The site on small ribosomal subunit protein uS5, from bacteria, posed a problem of mixed chemistry. Its strands interleave hydrophobic side chains with acidic and basic ones, and the neighbouring helices and loops add threonines, glycines and further charges. A binder had to cover nonpolar surface while accommodating the polar groups scattered through it.

Target sequence: MVNQEYQQKLIDLRRTARVVAGGKRFTFRASLVVGNGRGEVGLGVGKGRDTALATEKALRQAKKNIITIPVTEQGSIPHQTEAKFRSARVIIKPAVAGHGLKVGGAARVILNLAGIKNASAKFLSRTKNKINTAKAVLTALGKFRQNK

Starting sequence of the 94-residue minibinder: GYERLNLNPRNQADGEQELDKMMRIMLQMLRDIERMRDPRIRAQLDDLSFQAFQLYVQAQDVVDNVGDRPMPPRMRRLLERFERVVDEVARLLQ

Predicted starting complex, target first:
């Protein structure tokens, strides 16, 4: 049993500028993934006028949106799953012990934090939007039946 | 202060260790910045934390694309710049 708090990883930090009378103003958007390495993982996005506020909001949202994945004894998922979020589309496939994670980008971060050690992912779209990609991954991971 | 980096990672595995350190440093910085209330200093810290993340992304690209080759000199420069940004954050928080 892990008695620790969730680990967190910042997967995106963006800054938007607008010009106002006194100079430039910024809005920050942070995207954060949290996970316990034992089948729980969540994604949050937060906006704020500074980086710390955006990150704090993203963390709060991530903790509210934690899903539980039935990680197999092989450290994988029970079966293939697929999801789309806007233009991001992903297929995630189970793999045998020793295979490792054959995934990149946001999917690798999410699967690692969820404690999935053996899987592959294929992105079926060309989007570079990290948030949409992460949401597609979370949606795919949320499609497993919650068993006993 | 903040954790120090190995400025001369030799291969992809060494580079991945440094990426993990950079992430830990950035998350700790964001926690430390939260306590700063001076708006001018806070704005400088926001810009610096954004720069640190941009450098992390560039370093990640280098590590992701190095394969079996030796780490290119660009990686040392990115790590050095990241440490300078973090050192400036540390100074402003004092």
């Amino acid at each position: 049993m892990v008695n620790q708090e969730y680990q967190q990883k910042l997967i995106d930090l963006r800054r938007t500028a607008r010009v106002v009378a006194g100079g430039k103003r910024f809005t920050f958007r942070a995207s954060l993934v949290v996970g316990n390495g034992r089948g729980e993982v969540g994604l949050g996005v937060g906006k704020g006028r500074d980086t710390a506020l955006a990150t704090e909001k993203a963390l709060r949202q991530a903790k509210k949106n934690i899903i539980t994945i039935p990680v197999t004894e092989q450290g994988s998922i029970p079966h293939q799953t697929e999801a789309k979020f806007r233009s991001a589309r992903v297929i995630i496939k189970p793999a045998v012990a020793g295979h490792g994670l054959k995934v990149g980008g946001a999917a690798r971060v999410i699967l690692n934090l969820a404690g999935i050690k053996n899987a592959s992912a294929k992105f079926l779209s060309r989007t570079k939007n990290k948030i949409n990609t992460a949401k597609a991954v979370l949606t795919a991971l949320g499609k497993f039946r919650q068993n006993k | 202060g903040y954790e120090r980096l190995n400025l001369n990672p030799r291969n992809q595995a060494d580079g991945e260790q440094e990426l993990d350190k950079m992430m830990r440093i950035m998350l700790q910085m964001l926690r430390d910045i939260e306590r700063m209330r001076d708006p001018r200093i806070r704005a400088q810290l926001d810009d610096l934390s954004f720069q640190a993340f941009q450098l992390y992304v560039q370093a990640q690209d280098v590590v992701d694309n190095v394969g079996d080759r030796p780490m290119p000199p660009r990686m040392r420069r990115l790590l050095e710049r990241f440490e300078r940004v973090v050192d400036e954050v540390a100074r402003l928080l004092q």

Every structure described here was computed, and every binding outcome was inferred from those models rather than measured.

In the starting model, the binder's first helix laid Asp20, Met23 and Leu27 along target residues Gln8 to Leu10, and Leu30 against a target helix. Its second helix set Phe50 and Phe53 on the target strand from Leu10 to Arg15, with Arg42 and Asp46 beside target Asp50. This binder served as the first running best, and a replacement was carried forward only if it improved the prediction.

In the first design, Leu27Ser left the binder's predicted hold on the target looser. Leu27 had rested against target Gln8, whereas the small, polar serine found no lasting partner. Binder Asp20 also lost its salt bridge to target Lys9, and binder Leu30 left target Thr51 and Thr55, suggesting that the leucine helped seat the first helix.

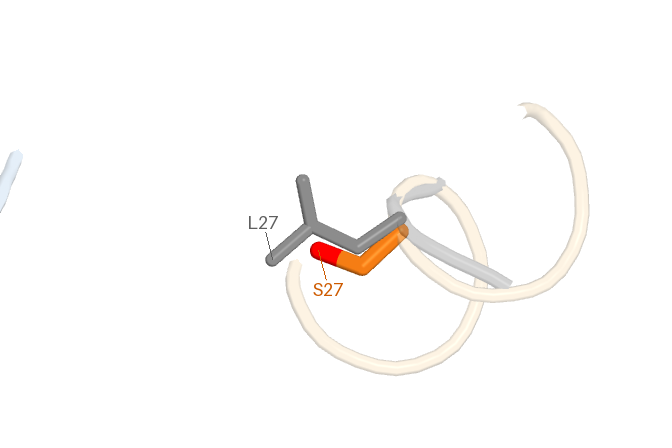
Leu27Ser, with the old binder laid onto the new pose, the old side chain gray and the new one orange; target residues, blue in close-ups, are too distant to appear here. The close-ups each come from a single predicted structure, whose polar contacts are dashed; only those that persist from model to model count as bonds in the text.

The Phe53Arg variant showed greatly reduced binding in the prediction. Phe53, on the second helix, had lain across target Leu10, Ile11, Asp12 and Leu13. The variant could not be placed reliably, so its contacts were uncertain, but a flexible cation was presumably a poor substitute for a ring on this largely hydrophobic stretch.

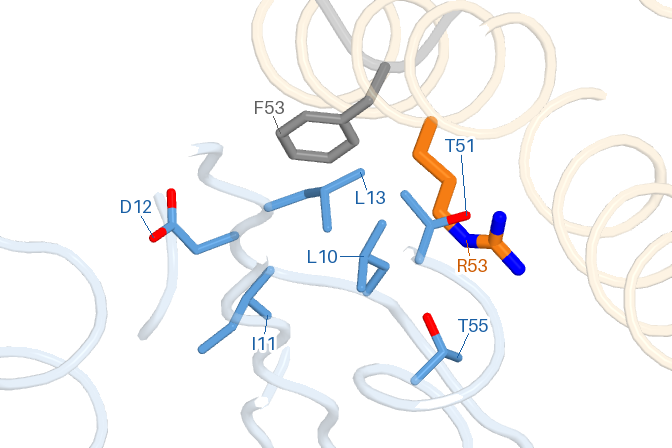
Phe53Arg with target Leu10 to Leu13, Thr51 and Thr55.

Leu30Tyr was examined next and was predicted to reduce binding. The leucine had touched target Thr51 and Thr55; tyrosine kept Thr51 but exchanged Thr55 for Leu10. The larger, flatter side chain may have fitted less well against the target helix.

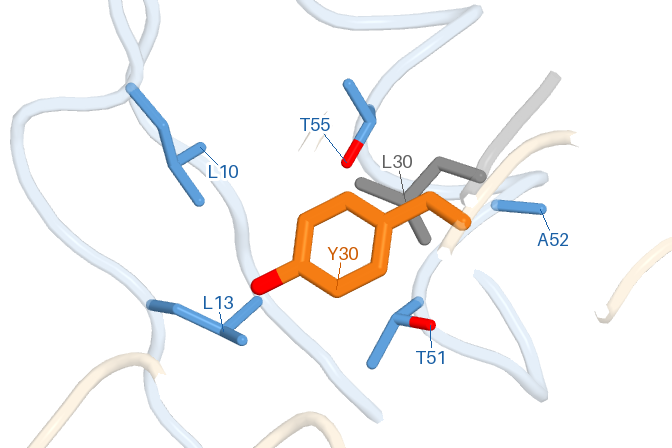
Leu30Tyr with target Leu10, Leu13, Thr51, Ala52 and Thr55.

Phe53Val was modelled as a probable large impairment. The short valine reached target Leu10 and Leu13 but not Ile11 or Asp12, and the binder shifted. Binder Gln54 gained a hydrogen bond to the target Leu13 backbone and binder Tyr56 met target Leu10. These gains apparently did not compensate, as binder Asp46 also lost its packing with target Phe28 and Asp50 and its bond to the Thr51 backbone.

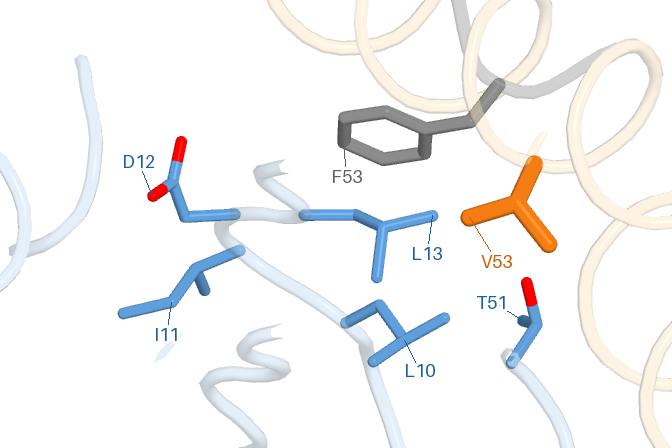
Phe53Val with target Leu10 to Leu13 and Thr51.

Versus the running best, the Arg42Met variant was predicted to be much the weaker binder. Arg42, on the second helix, had formed a salt bridge with target Asp50, which neutral methionine cannot do. No dependable arrangement of the complex emerged, consistent with that charge pair helping to position the binder.

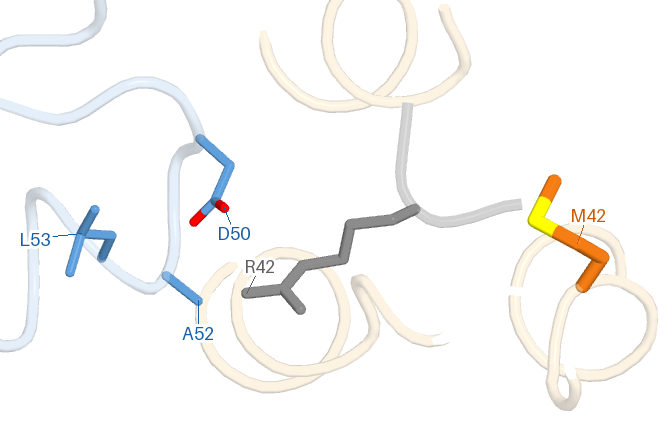
Arg42Met, laid onto the earlier design's pose, with target Asp50, Ala52 and Leu53.

When Asp46Phe was evaluated, the resulting design was computed to bind more loosely than the running best. Asp46 had touched target Phe28 and hydrogen-bonded to both the side chain and backbone of target Thr51, despite the like charge of target Asp50 nearby. Phenylalanine kept only packing against Asp50 and Thr51, and binder Phe50 lost target Arg15. The hydrogen bonds seemed worth more than relief from repulsion.

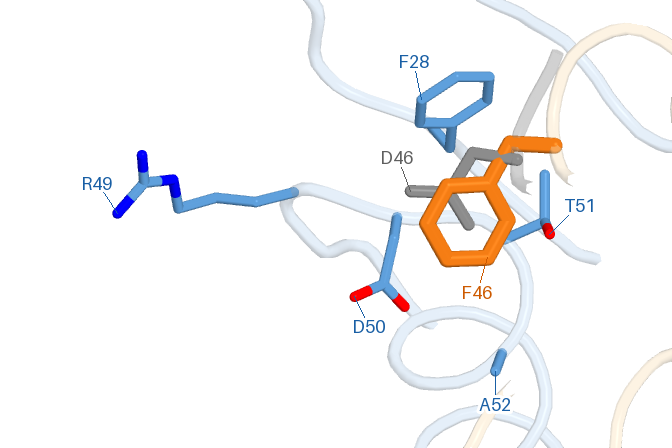
Asp46Phe with target Phe28 and Arg49 to Ala52.

Met23Ile left the modelled hold on the target far looser. Methionine had reached from the first helix to target Lys9 and Leu10, but isoleucine, which branches close to the backbone, met only Lys9. Binder Asp46 also lost its packing and backbone hydrogen bond with target Thr51, so losing Leu10 may have unsettled the wider interface.

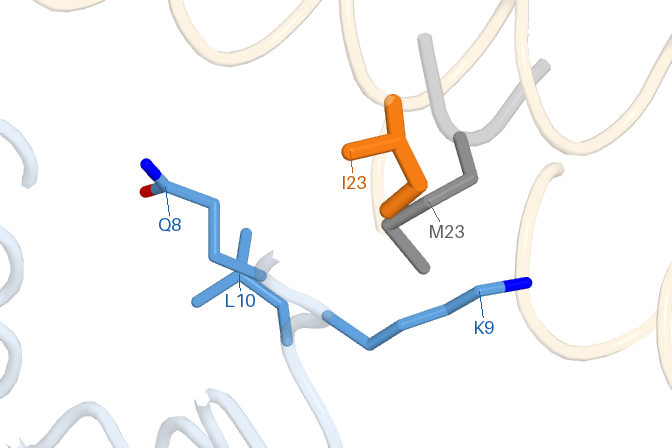
Met23Ile with target Gln8, Lys9 and Leu10.

The Asp46Tyr variant showed reduced predicted binding. Like phenylalanine, tyrosine lay against target Asp50 and Thr51 without the aspartate's hydrogen bonds or its contact with target Phe28, and binder Leu30 lost target Thr55. A hydroxyl at the far end of a ring apparently could not stand in for a compact carboxylate.

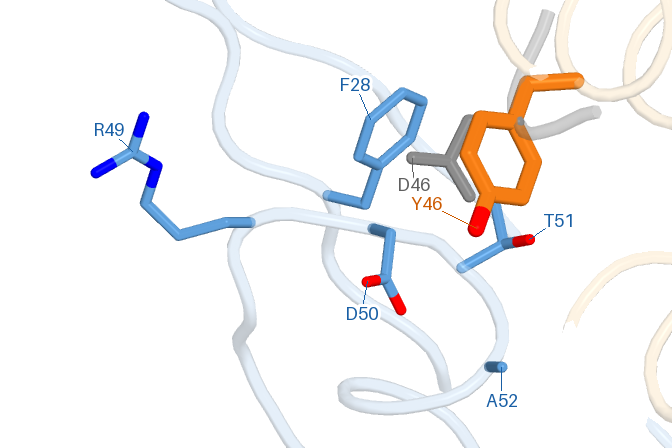
Asp46Tyr with target Phe28 and Arg49 to Ala52.

For Glu16Tyr, the prediction was strongly enhanced binding. Glu16, on the first helix, had made no persistent contact, whereas tyrosine lay against target Arg108; aromatic rings pair well with arginine's flat, cationic end. Binder Gln60 and Asp64 also came to rest on target Gly105 and Gly104, respectively, so the benefit probably reflected a broader interface. This design became the running best, and Tyr16 was carried forward.

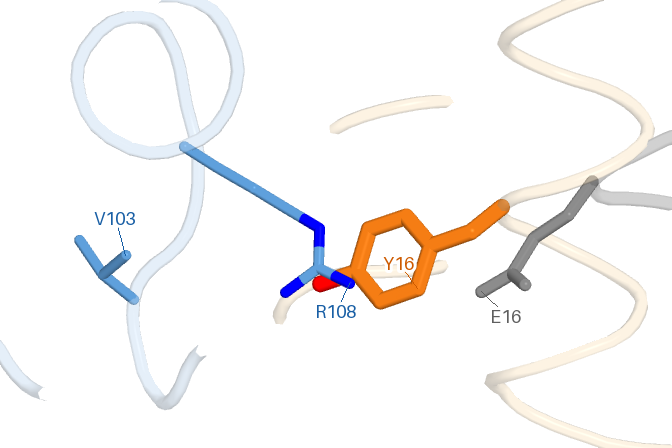
Glu16Tyr with target Val103 and Arg108.

Met23Lys was a probable severe impairment in the model. Lysine lost the methionine's contacts with target Lys9 and Leu10, perhaps because it brought a positive charge toward Lys9. The binder moved, and its Tyr16, Leu27 and Leu30 parted from target Arg108, Gln8 and Thr51, respectively. New contacts with target Ala52, Phe28 and Leu10 elsewhere did not appear to offset this.

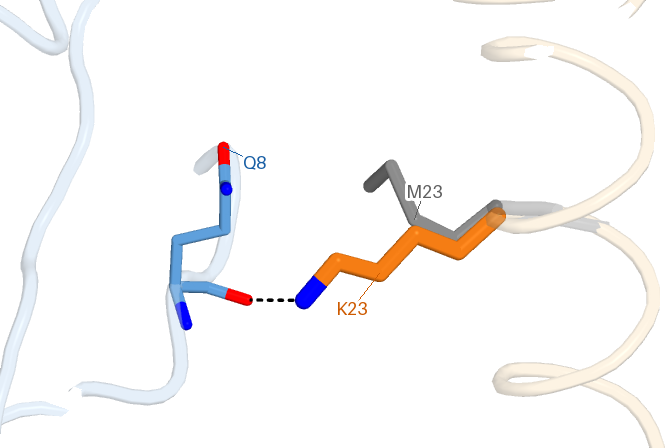
Met23Lys, with the old binder laid onto the new pose and target Gln8 drawn.

Against the running best, the Tyr16Ser variant was expected to be the weaker binder. Serine did not engage target Arg108, and binder Gln60 and Asp64 left the target's glycine loop, although binder Ser49 gained a hydrogen bond to target Thr51. This suggested that tyrosine's ring and reach mattered, since a hydroxyl alone did not suffice.

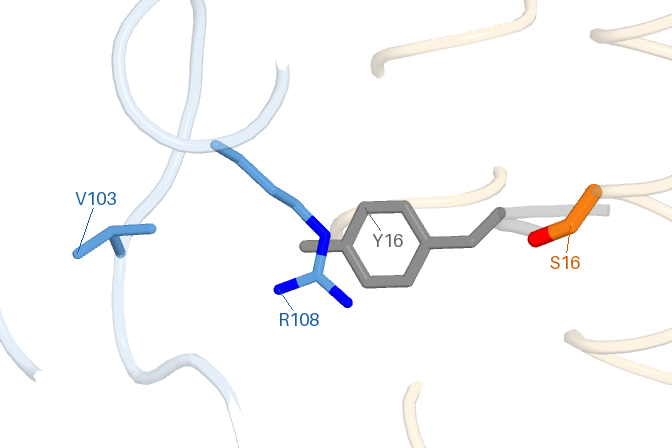
Tyr16Ser with target Val103 and Arg108.

Evaluation of Gln60Thr gave a design predicted to bind more loosely than the running best. Gln60 had extended from the second helix to target Gly105, and threonine was probably too short to span that gap. A hydrogen bond from binder Ser49 to target Thr51 again appeared without rescuing the outcome.

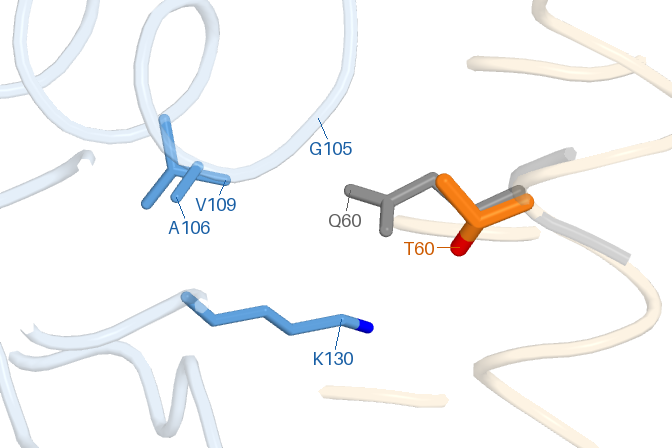
Gln60Thr with target Gly105, Ala106, Val109 and Lys130.

Phe50Tyr left the predicted hold about as it was. Either ring covered target Leu13, Arg14 and Arg15, and the added hydroxyl formed no new bond to the target. This partly charged stretch seemed to accept both aromatics, and the binder retained Phe50.

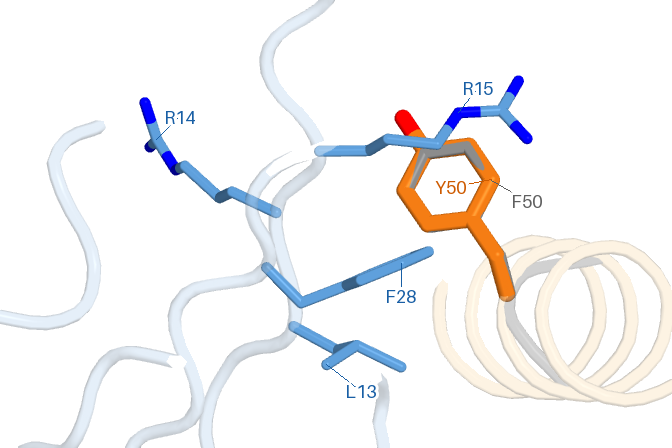
Phe50Tyr with target Leu13, Arg14, Arg15 and Phe28.

The Phe53Leu variant showed sharply reduced binding in the model. Leucine preserved contact with target Leu10, Asp12 and Leu13 and lost only Ile11. So small a change in contacts did not fully explain so large a penalty, though it suggested that the ring's breadth mattered beyond its hydrophobicity.

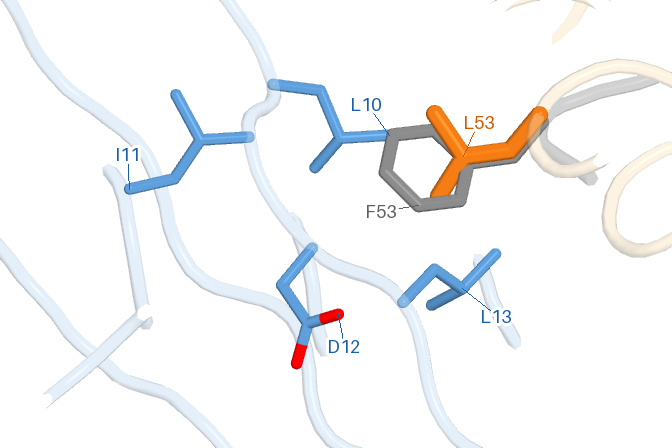
Phe53Leu with target Leu10, Ile11, Asp12 and Leu13.

Phe53Lys, examined next, was predicted to reduce binding greatly. Lysine touched target Asp12 and Leu13 but formed no salt bridge with the aspartate, and it gave up target Leu10 and Ile11. Binder Asp46 no longer sat close to the like charge of target Asp50, yet the lost nonpolar packing probably outweighed that relief.

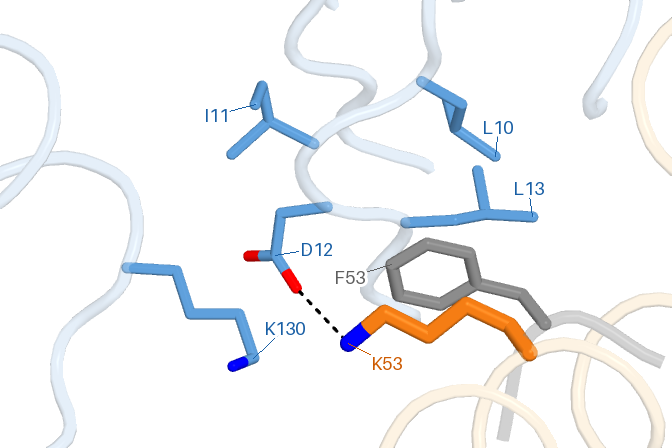
Phe53Lys with target Leu10 to Leu13 and Lys130.

Gln60Ile was computed to be a probable major impairment. Isoleucine lost the glutamine's contact with target Gly105 and, unlike threonine, also cost binder Asp64 its contact with target Gly104. A branched, nonpolar side chain may have been especially ill suited to the exposed backbone of this loop.

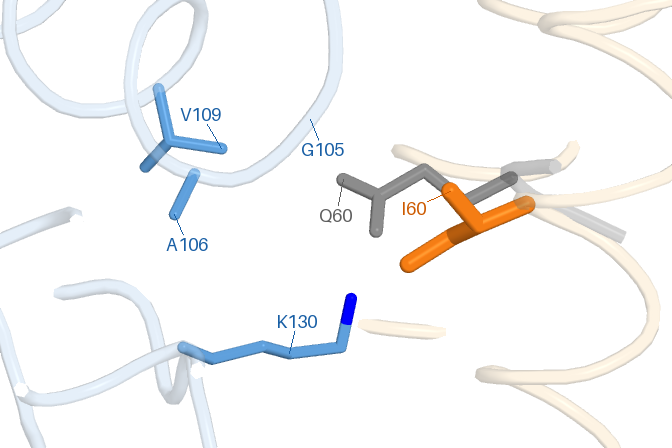
Gln60Ile with target Gly105, Ala106, Val109 and Lys130.

Versus the running best, the Met23Asn variant was predicted to be the stronger binder. Asparagine kept the methionine's contacts with target Lys9 and Leu10 and added a hydrogen bond to the Leu10 backbone, a pairing that suits an amide beside a strand and plausibly explained the gain. Binder Met26 met target Leu10 and binder Leu27 met target Lys9, although binder Arg24 also drew near that lysine's like charge. The replacement was kept.

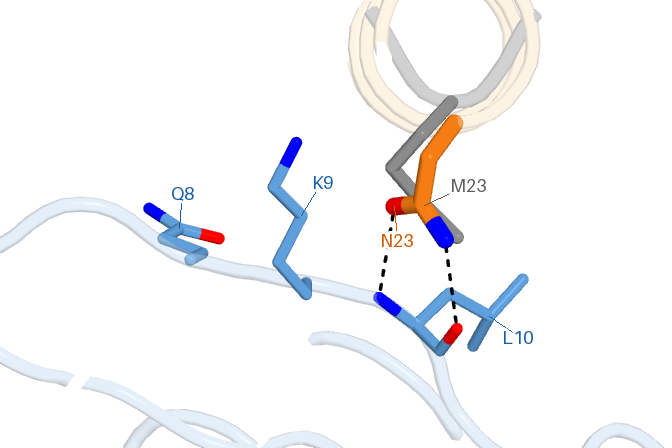
Met23Asn with target Gln8, Lys9 and Leu10.

The best design overall combined Glu16Tyr and Met23Asn. It was predicted to bind far better than the start, and its interface was modelled with confidence.

Final sequence: GYERLNLNPRNQADGYQELDKMNRIMLQMLRDIERMRDPRIRAQLDDLSFQAFQLYVQAQDVVDNVGDRPMPPRMRRLLERFERVVDEVARLLQ

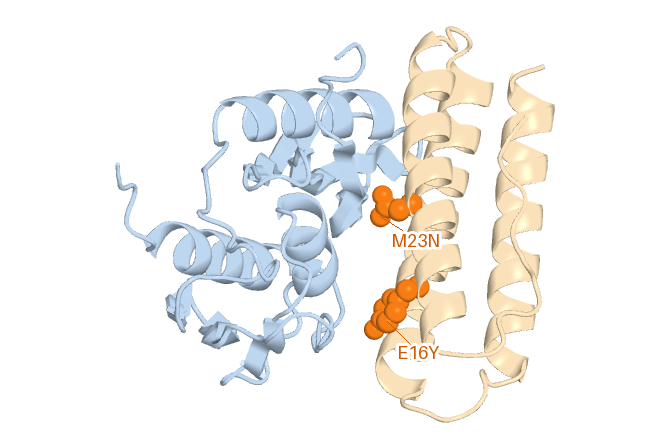
The final complex, with the target pale blue, the binder pale orange, and the Glu16Tyr and Met23Asn side chains as orange spheres.

Taken together, the predictions favored a binder that covered the target strand with aromatic rings and met exposed backbone with compact polar groups. On the binder's first helix, they favored tyrosine at position 16 against target Arg108, asparagine at 23 bonded to the target Leu10 backbone, and leucines at 27 and 30. On its second helix, they favored Arg42 paired with target Asp50, Asp46 bonded to target Thr51, phenylalanine or tyrosine at 50, phenylalanine at 53, and Gln60 reaching target Gly105.

The largest predicted penalties came from putting aliphatic or basic residues in place of binder Phe53, methionine at 42, isoleucine or lysine at 23, and isoleucine at 60. Serine at 16 or 27, tyrosine at 30, aromatics at 46 and threonine at 60 were also disfavored. Added bulk or hydrophobicity was thus no general remedy: the replacements that the models favored added an interaction while preserving those already present.